Side-chain swaps in a nanobody against a glutaredoxin family protein

The target was a glutaredoxin family protein from Actinomycetes.

Target sequence: MANDEIEFYWRPGCPFCMMLEAQLDATNLPVRKINIWETDGAADRVKAAADGNETVPTVFVGERSLVNPSMTELMDAVRAEAPQLLDN

Starting nanobody, numbered sequentially along the chain: QVQLQESGGGLVQPGGSLRLSCAASGFSSNIVSMSWVRQAPGEGREWVSSILVISGETFYAKSVKGRFTIARDNVKNTLYLLMDSLKSDDTAVYYCAKDTLRRGRGIFSWGQGTQVTVSS

Modelled complex:
């Protein structure tokens, strides 16, 4: 379920993906990482969220999609859409 | 608009070497990184190597680390892939690719490719 974890869509060699992944790895947030080159339908889901572009990183928090978010934007979305993912 | 043109592919024996080149024509201030990606017949895309434009930091797929070297000539605006100790598994079409940032979006685009065939 998307509400039980952050879905992080990425591709190999993407510098924006590497930067956001490092920031996510520094947290305790549950993250499911989806390589859009290896998972069927993943690229299409990203395109639907990004106006037809295969833009990564794209992050889903609950029903909300975030295209190339800052960590601040991502944390705001977690607080708003899936606060249960915060370990406190 | 930046155009990418790969060259330097060919037929080479196992254990041999090749140098691939990618000429970038046009101007773009938004390129964040450049990469090599390869695709063998009937297989998905496989990332090979990347270089960050500003820092010069390089990254390699585990399958090519120690054998391949990515380099960029900032004056000529040319990306290179030096491939040593080639194996049959390296046979693929090799694409030069760039990542650009526009309005907070990373846009990945690639060229037409150059064929590398490792065969006796």
């Amino acid at each position: 379920m998307a509400n039980d974890e952050i879905e992080f869509y990425w591709r190999p060699g993407c510098p924006f993906c590497m930067m956001l992944e490092a920031q996510l790895d520094a947290t305790n947030l549950p993250v499911r990482k989806i390589n859009i080159w290896e998972t069927d339908g993943a690229a299409d889901r990203v395109k639907a969220a990004a106006d037809g572009n295969e833009t990564v990183p794209t992050v889903f928090v609950g029903e909300r999609s975030l295209v190339n978010p800052s960590m601040t934007e991502l944390m705001d979305a977690v607080r708003a859409e899936a606060p249960q993912l915060l370990d406190n | 608009q930046v155009q990418l043109q790969e060259s330097g592919g060919g037929l080479v024996q196992p254990g041999g070497s090749l140098r691939l080149s990618c000429a970038a024509s046009g101007f773009s201030s938004n390129i964040v990184s450049m990469s090599w990606v390869r695709q063998a017949p009937g297989e998905g895309r496989e990332w090979v190597s990347s270089i960050l434009v500003i820092s010069g930091e390089t990254f390699y797929a585990k399958s090519v680390k120690g054998r391949f070297t990515i380099a960029r000539d900032n004056v000529k605006n040319t990306l290179y892939l030096l491939m040593d100790s080639l194996k049959s598994d390296d046979t693929a079409v090799y694409y030069c690719a760039k990542d650009t940032l526009r309005r907070g979006r990373g846009i990945f685009s690639w060229g037409q490719g150059t064929q590398v065939t490792v065969s006796s």

All structures and binding effects described here were predicted by computer, not measured at the bench.

1. The first design carried G106T, in the binder's CDR3, and the predicted verdict was an equivalent binder. Threonine adds a small, branched side chain with a hydroxyl and restricts a backbone that glycine leaves flexible. Neither version could be placed reliably on the target, so there were no trustworthy contacts to compare. The starting sequence remained the working design.

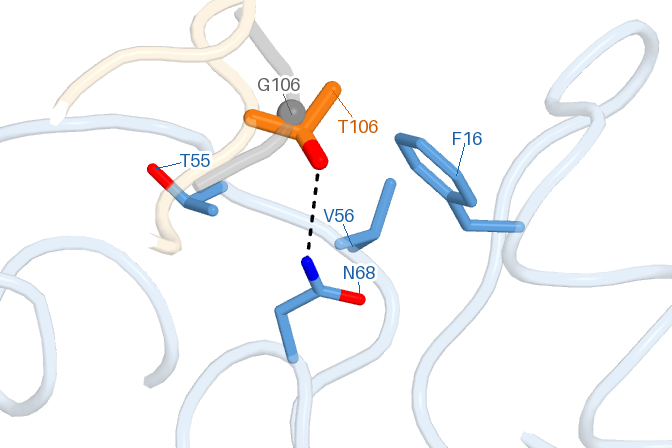
G106T with target Phe16, Thr55, Val56 and Asn68; in the close-ups, the old side chain is gray, the new one orange and the target's residues blue. Only one of the repeated predictions is pictured each time, with dashes for its possible hydrogen bonds; the discussion ignores those that don't recur across predictions.

2. S33A, in CDR1, yielded a binder predicted to grip the target about as firmly as the working design. The swap removed only a hydroxyl and kept the side chain small. The binding mode was uncertain before and after, so the tie said little about what this position needed, and serine stayed.

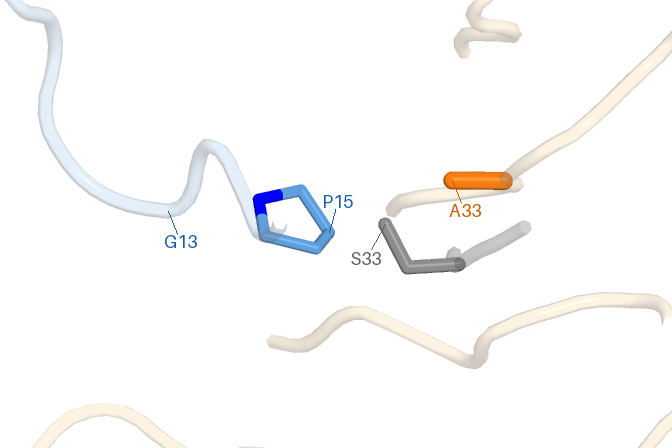
S33A, shown with target Gly13 and Pro15.

3. Once S35R was made in CDR1, the predicted interaction was undermined. A long, charged arginine may have been hard to fit where a small serine had been, but without a dependable model of either complex, that was only a guess. The swap was dropped.

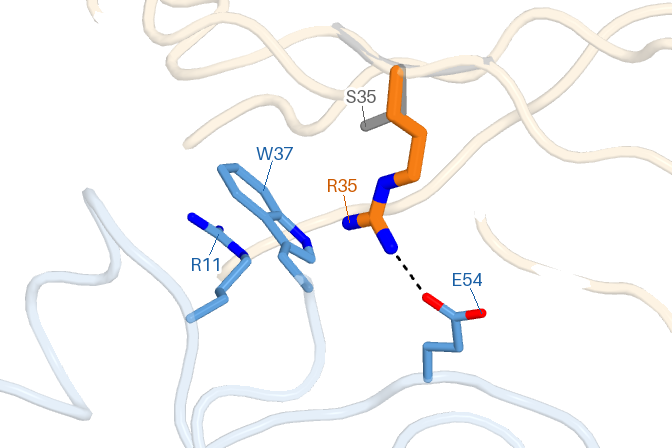
S35R with target Arg11, Trp37 and Glu54, the old binder laid onto the new pose.

4. With L52V in CDR2, the modelled complex appeared about as stable as that of the working design. Valine kept the position hydrophobic while shortening its reach. Neither binder settled into a convincing orientation, and leucine was retained.

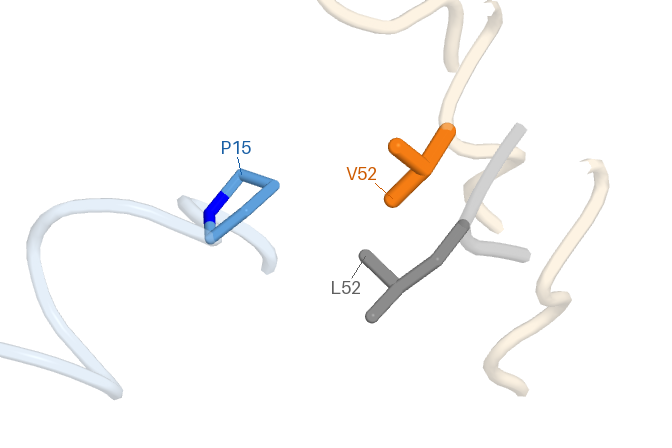
L52V, shown with target Pro15.

5. Swapped into CDR3 together, D99E and F108Y impaired predicted binding. Both were conservative, one lengthening an acidic side chain by a methylene and the other adding a hydroxyl to a ring. No reliable contacts were available to explain the loss or assign it to either swap, and both were discarded.

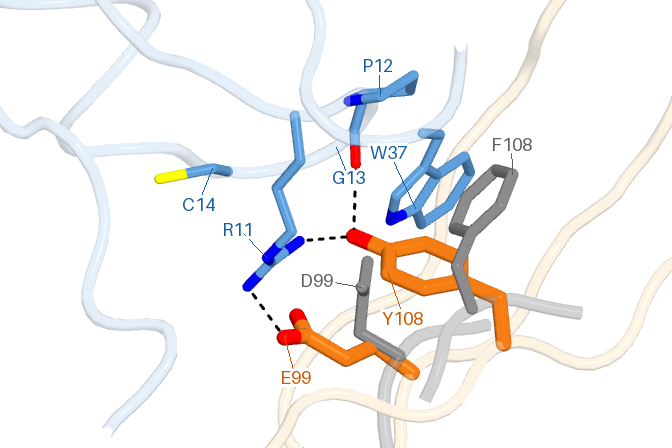
F108Y and D99E with target Arg11, Pro12, Gly13, Cys14 and Trp37, the old binder laid onto the new pose.

6. The bottom line on S33M in CDR1, with D99F and G106A in CDR3, was poorer predicted binding. The set added hydrophobic bulk and removed a negative charge, yet the binder still found no well-defined place on the target. The cause of the decline remained unclear, and the working design was unchanged.

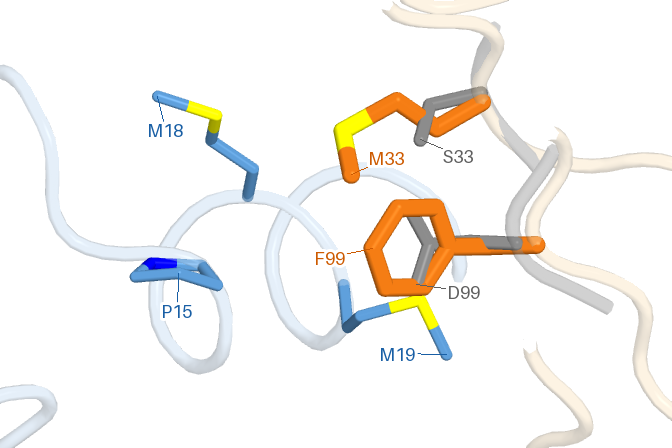
D99F and S33M with target Pro15, Met18 and Met19, the old binder laid onto the new pose.

7. For G104R, in CDR3, the predicted verdict was an improved binder. Where the glycine version had no credible docking arrangement, this one did. The binder's Arg104 formed a salt bridge with Glu73, on a target helix. It also hydrogen-bonded to the backbone of target Asn68 and engaged that loop residue through its own backbone. Arginine's reach and positive charge plausibly let it anchor CDR3 across this polar patch. This became the working design.

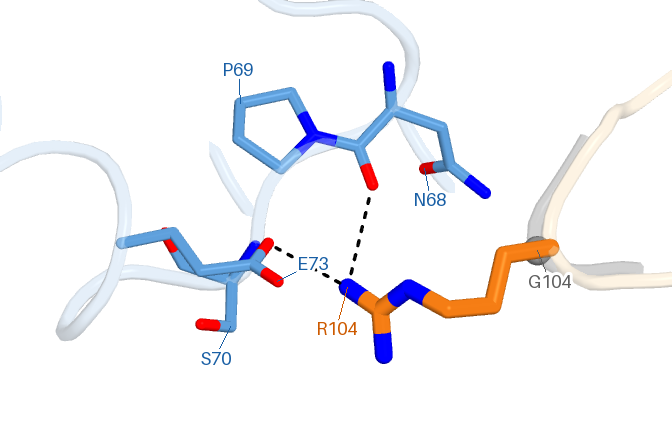
G104R, shown with target Asn68, Pro69, Ser70 and Glu73.

8. L52W in CDR2, combined with R105F and F108L in CDR3, yielded a binder predicted to grip far more firmly than the working design. The binder's Leu52 had rested against target Pro15, whereas Trp52 also covered Met18 and Met19, a nonpolar helical surface well suited to a broad indole ring. At binder position 105, arginine's packing and salt bridge with target Asp51 gave way to phenylalanine lying against Thr55 and Val67. Leu108 kept its predecessor's contact with target Arg11 but lost the one with Trp37.

Elsewhere, the binder's Trp110 picked up target Trp37, and its Val32 and Asp99 met target Pro15, while its Gly106 lost a backbone hydrogen bond to target Thr55. Broader nonpolar burial probably outweighed the lost polar bonds, although no single swap could be credited. All three were carried forward.

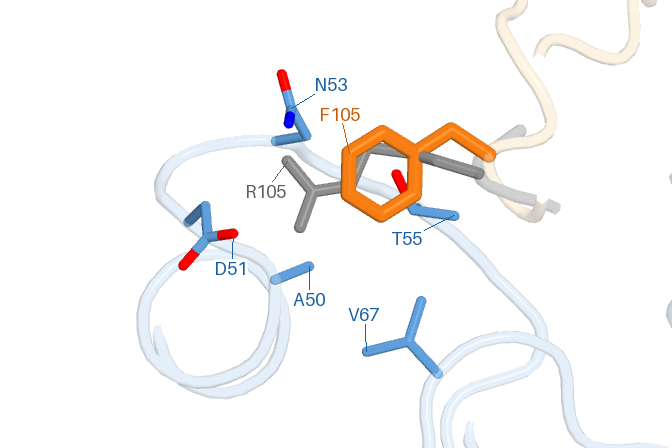
R105F, shown with target Ala50, Asp51, Asn53, Thr55 and Val67.

9. Once V32Y in CDR1, F59K in CDR2 and G106Y in CDR3 were made, the predicted interaction was severely undermined. In the working design, Val32 had sat against target Pro15 and Phe16, Phe59 had leaned on target Met18, and Gly106 had only grazed target Phe16, Thr55 and Asn68. The variant could no longer be positioned with confidence. The tyrosines may have crowded the area around Phe16, or lysine may have been a poor partner for methionine. None was kept.

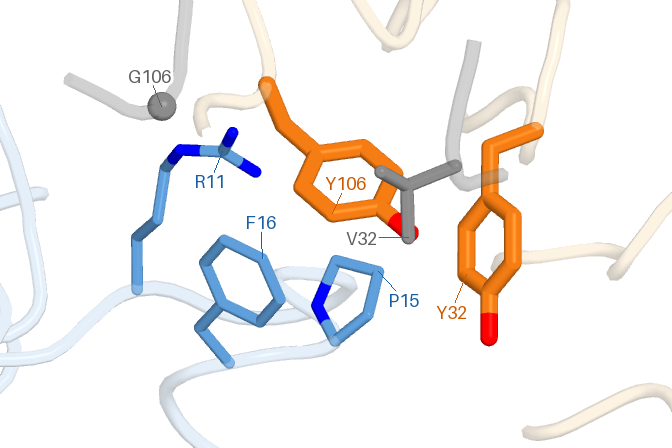
G106Y and V32Y, shown with target Arg11, Pro15 and Phe16.

10. Carrying S33V in CDR1 plus G106L and L108Q in CDR3, the modelled complex appeared less stable than that of the working design. Locally, little looked amiss: Val33 still met target Pro15, Gln108 still met target Arg11, and Leu106 pressed against target Pro15 and Phe16. However, the binder's Val32 lost its hold on those same Pro15 and Phe16 residues, and its Trp52 lost target Met19. Leucine may have won its contacts by displacing a neighbor, though the other swaps could have contributed. The set was rejected.

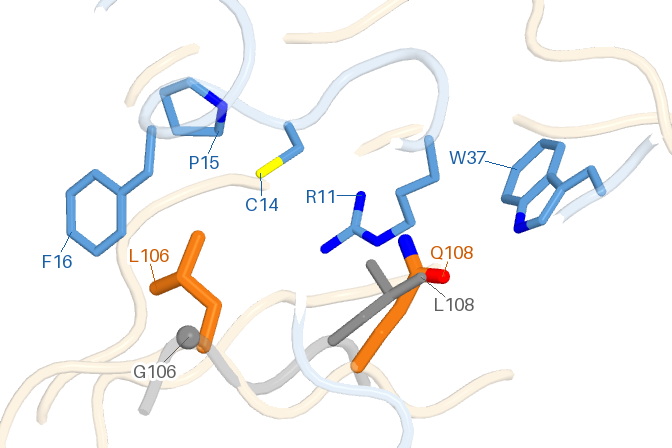
G106L and L108Q, shown with target Arg11, Cys14, Pro15, Phe16 and Trp37.

11. Introduced into the working design's CDR3, T100V and R104E impaired predicted binding. Thr100 had only brushed target Phe16, and Val100 made no consistent contact. Glu104 kept the hydrogen bond from its own backbone to target Asn68, but lost the bond to that residue's backbone and the salt bridge with target Glu73. Placing a negative charge near Glu73 seemed the likelier culprit, although it was not tested alone. Thr100 and Arg104 stayed.

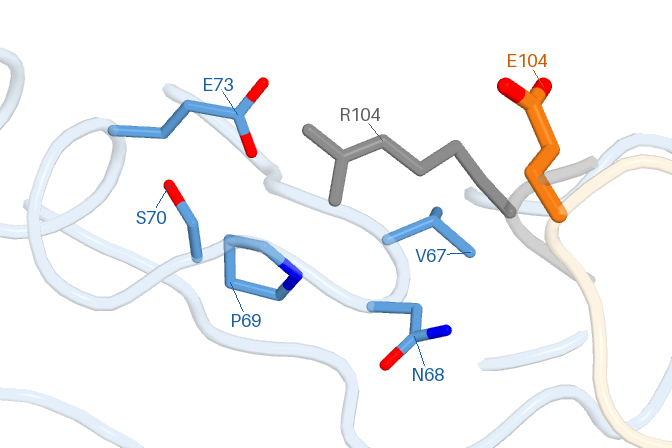
R104E, shown with target Val67, Asn68, Pro69, Ser70 and Glu73.

12. The upshot of S33P in CDR1, with D99P and F105W in CDR3, was much poorer predicted binding. The binder's Ser33 and Asp99 had both touched target Pro15, with Asp99 also forming a salt bridge to target Arg11, while Phe105 had lain against target Thr55 and Val67. After the swaps, no dependable binding mode remained. Proline restricts the backbone and removes its amide hydrogen, so loop distortion was plausible, as were the missing charge and an oversized ring at 105. All three were dropped.

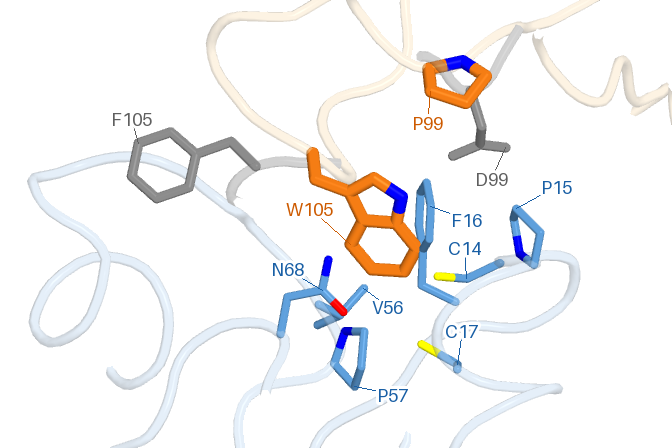
F105W and D99P with target Cys14, Pro15, Phe16, Cys17, Val56, Pro57 and Asn68, the variant laid onto the earlier design's pose.

13. For F59R alone, in CDR2, the predicted verdict was an impaired binder. Phe59 had nestled against target Met18, whereas arginine hardly reached it. Aromatic rings pair well with methionine's sulfur-containing side chain, and a charged group that prefers water was probably a poor substitute. Phenylalanine was retained.

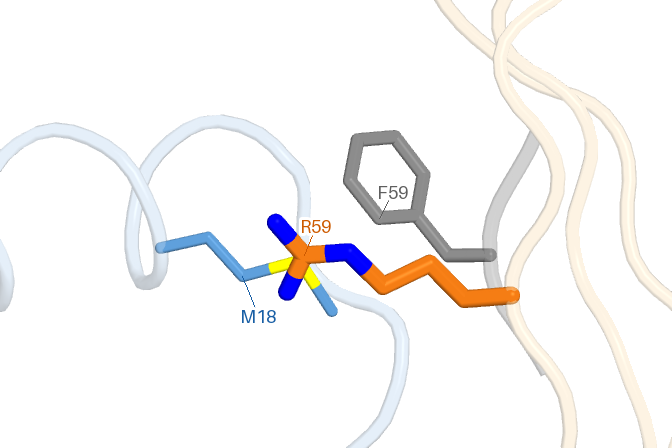
F59R, shown with target Met18.

14. V32W and S33L, side by side in CDR1, yielded a binder expected to grip far less firmly than the working design. The compact Val32 and Ser33 had both fitted against target Pro15, with Val32 also touching Phe16. With the larger pair, the complex lost its defined arrangement, suggesting too little room there for one or both. Neither was kept.

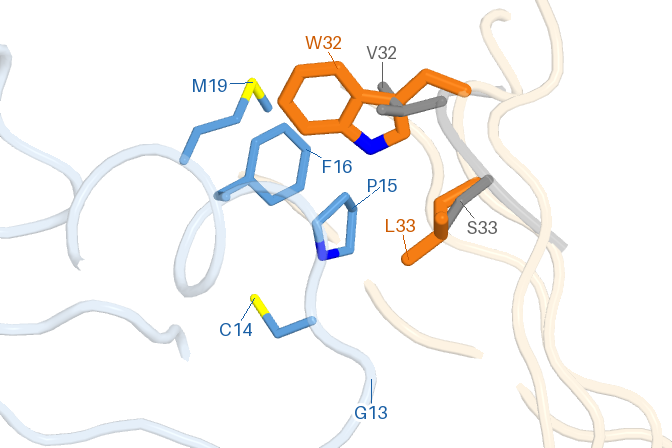
V32W and S33L with target Gly13, Cys14, Pro15, Phe16 and Met19, the variant laid onto the earlier design's pose.

15. Once R103G and G106T were made in CDR3, the predicted interaction was strengthened. Binder position 103 had no persistent target contact as either residue. Where Gly106 had merely skimmed the surface, Thr106 sat against target Phe16, made a backbone hydrogen bond to Thr55 and hydrogen-bonded to the backbone of Val56. The binder's Arg104 also gained packing with target Val67, and its Phe105 with target Ala50 and Asp51, although its Val32 lost target Pro15.

Threonine, with both a methyl and a hydroxyl, seemed suited to a spot between a ring and exposed backbone. Yet G106T had been neutral in design 1, so any benefit may have depended on the interface formed since then, or on Gly103 letting the loop adjust. Both swaps entered the working design.

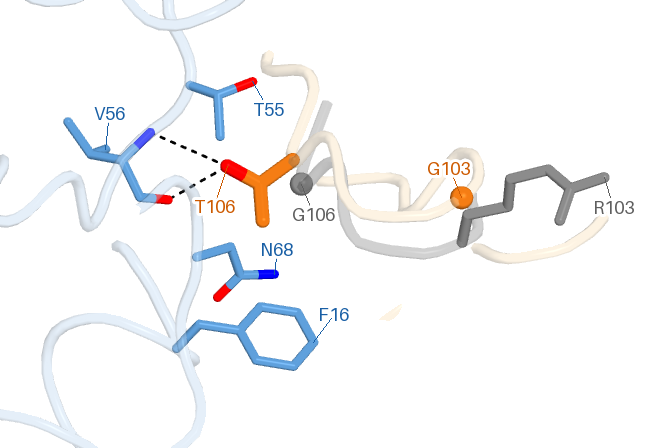
G106T and R103G, shown with target Phe16, Thr55, Val56 and Asn68.

16. With L108V in CDR3, the modelled complex appeared less stable than that of the working design. Leu108 had rested against target Arg11, which the shorter valine scarcely touched. The binder's Ile107 also lost target Asn53, and although its Val32 regained target Pro15, that evidently did not compensate. Reach seemed to matter here, and leucine stayed.

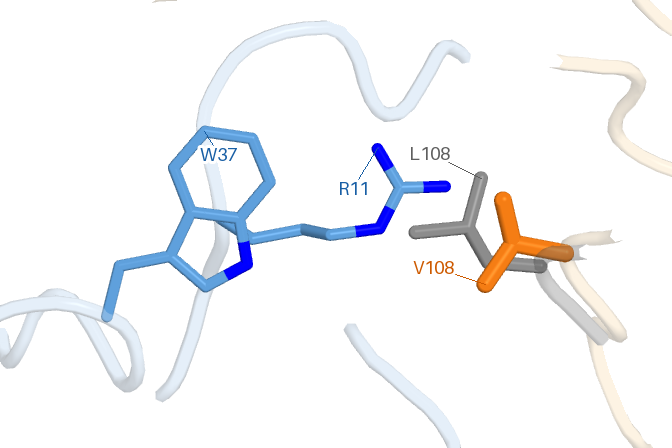
L108V, shown with target Arg11 and Trp37.

The best overall was design 15, carrying L52W, R103G, G104R, R105F, G106T and F108L. It was predicted to bind far better than the start, with moderate confidence in the modelled interface.

Final sequence: QVQLQESGGGLVQPGGSLRLSCAASGFSSNIVSMSWVRQAPGEGREWVSSIWVISGETFYAKSVKGRFTIARDNVKNTLYLLMDSLKSDDTAVYYCAKDTLRGRFTILSWGQGTQVTVSS

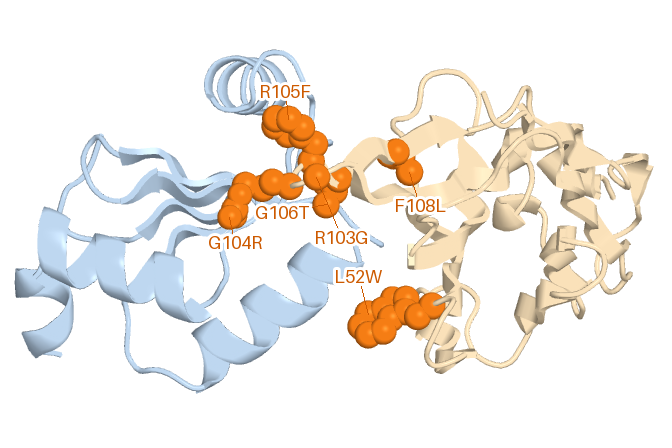
The whole final complex, with the target pale blue, the binder pale orange and the side chains that differ from the start as orange spheres.

For this target, the predictions favored a CDR3 that combined polar anchors with close packing. That meant arginine at binder position 104 for target Asn68 and Glu73, phenylalanine at 105 for target Ala50, Asp51, Asn53 and Val67, and threonine at 106 for target Phe16, Thr55 and Val56, with glycine at 103. Target Arg11 was served by the binder's acidic Asp99 and a side chain of leucine's reach at 108. The target's helical Pro15, Met18 and Met19 patch suited aromatics at binder positions 52 and 59, with compact residues at 32 and 33. The framework took part too, with binder Val37, Arg45 and Trp110 against target Trp37, and binder Trp47 against target Pro12 and Gly13.

The predictions most directly disfavored arginine at binder position 59, valine at 108 and, in the starting sequence, arginine at 35. Bulk at 32, 33 or 106, an acid at 104 and proline at 33 or 99 also looked worth avoiding, though those warnings came only from designs with several swaps at once.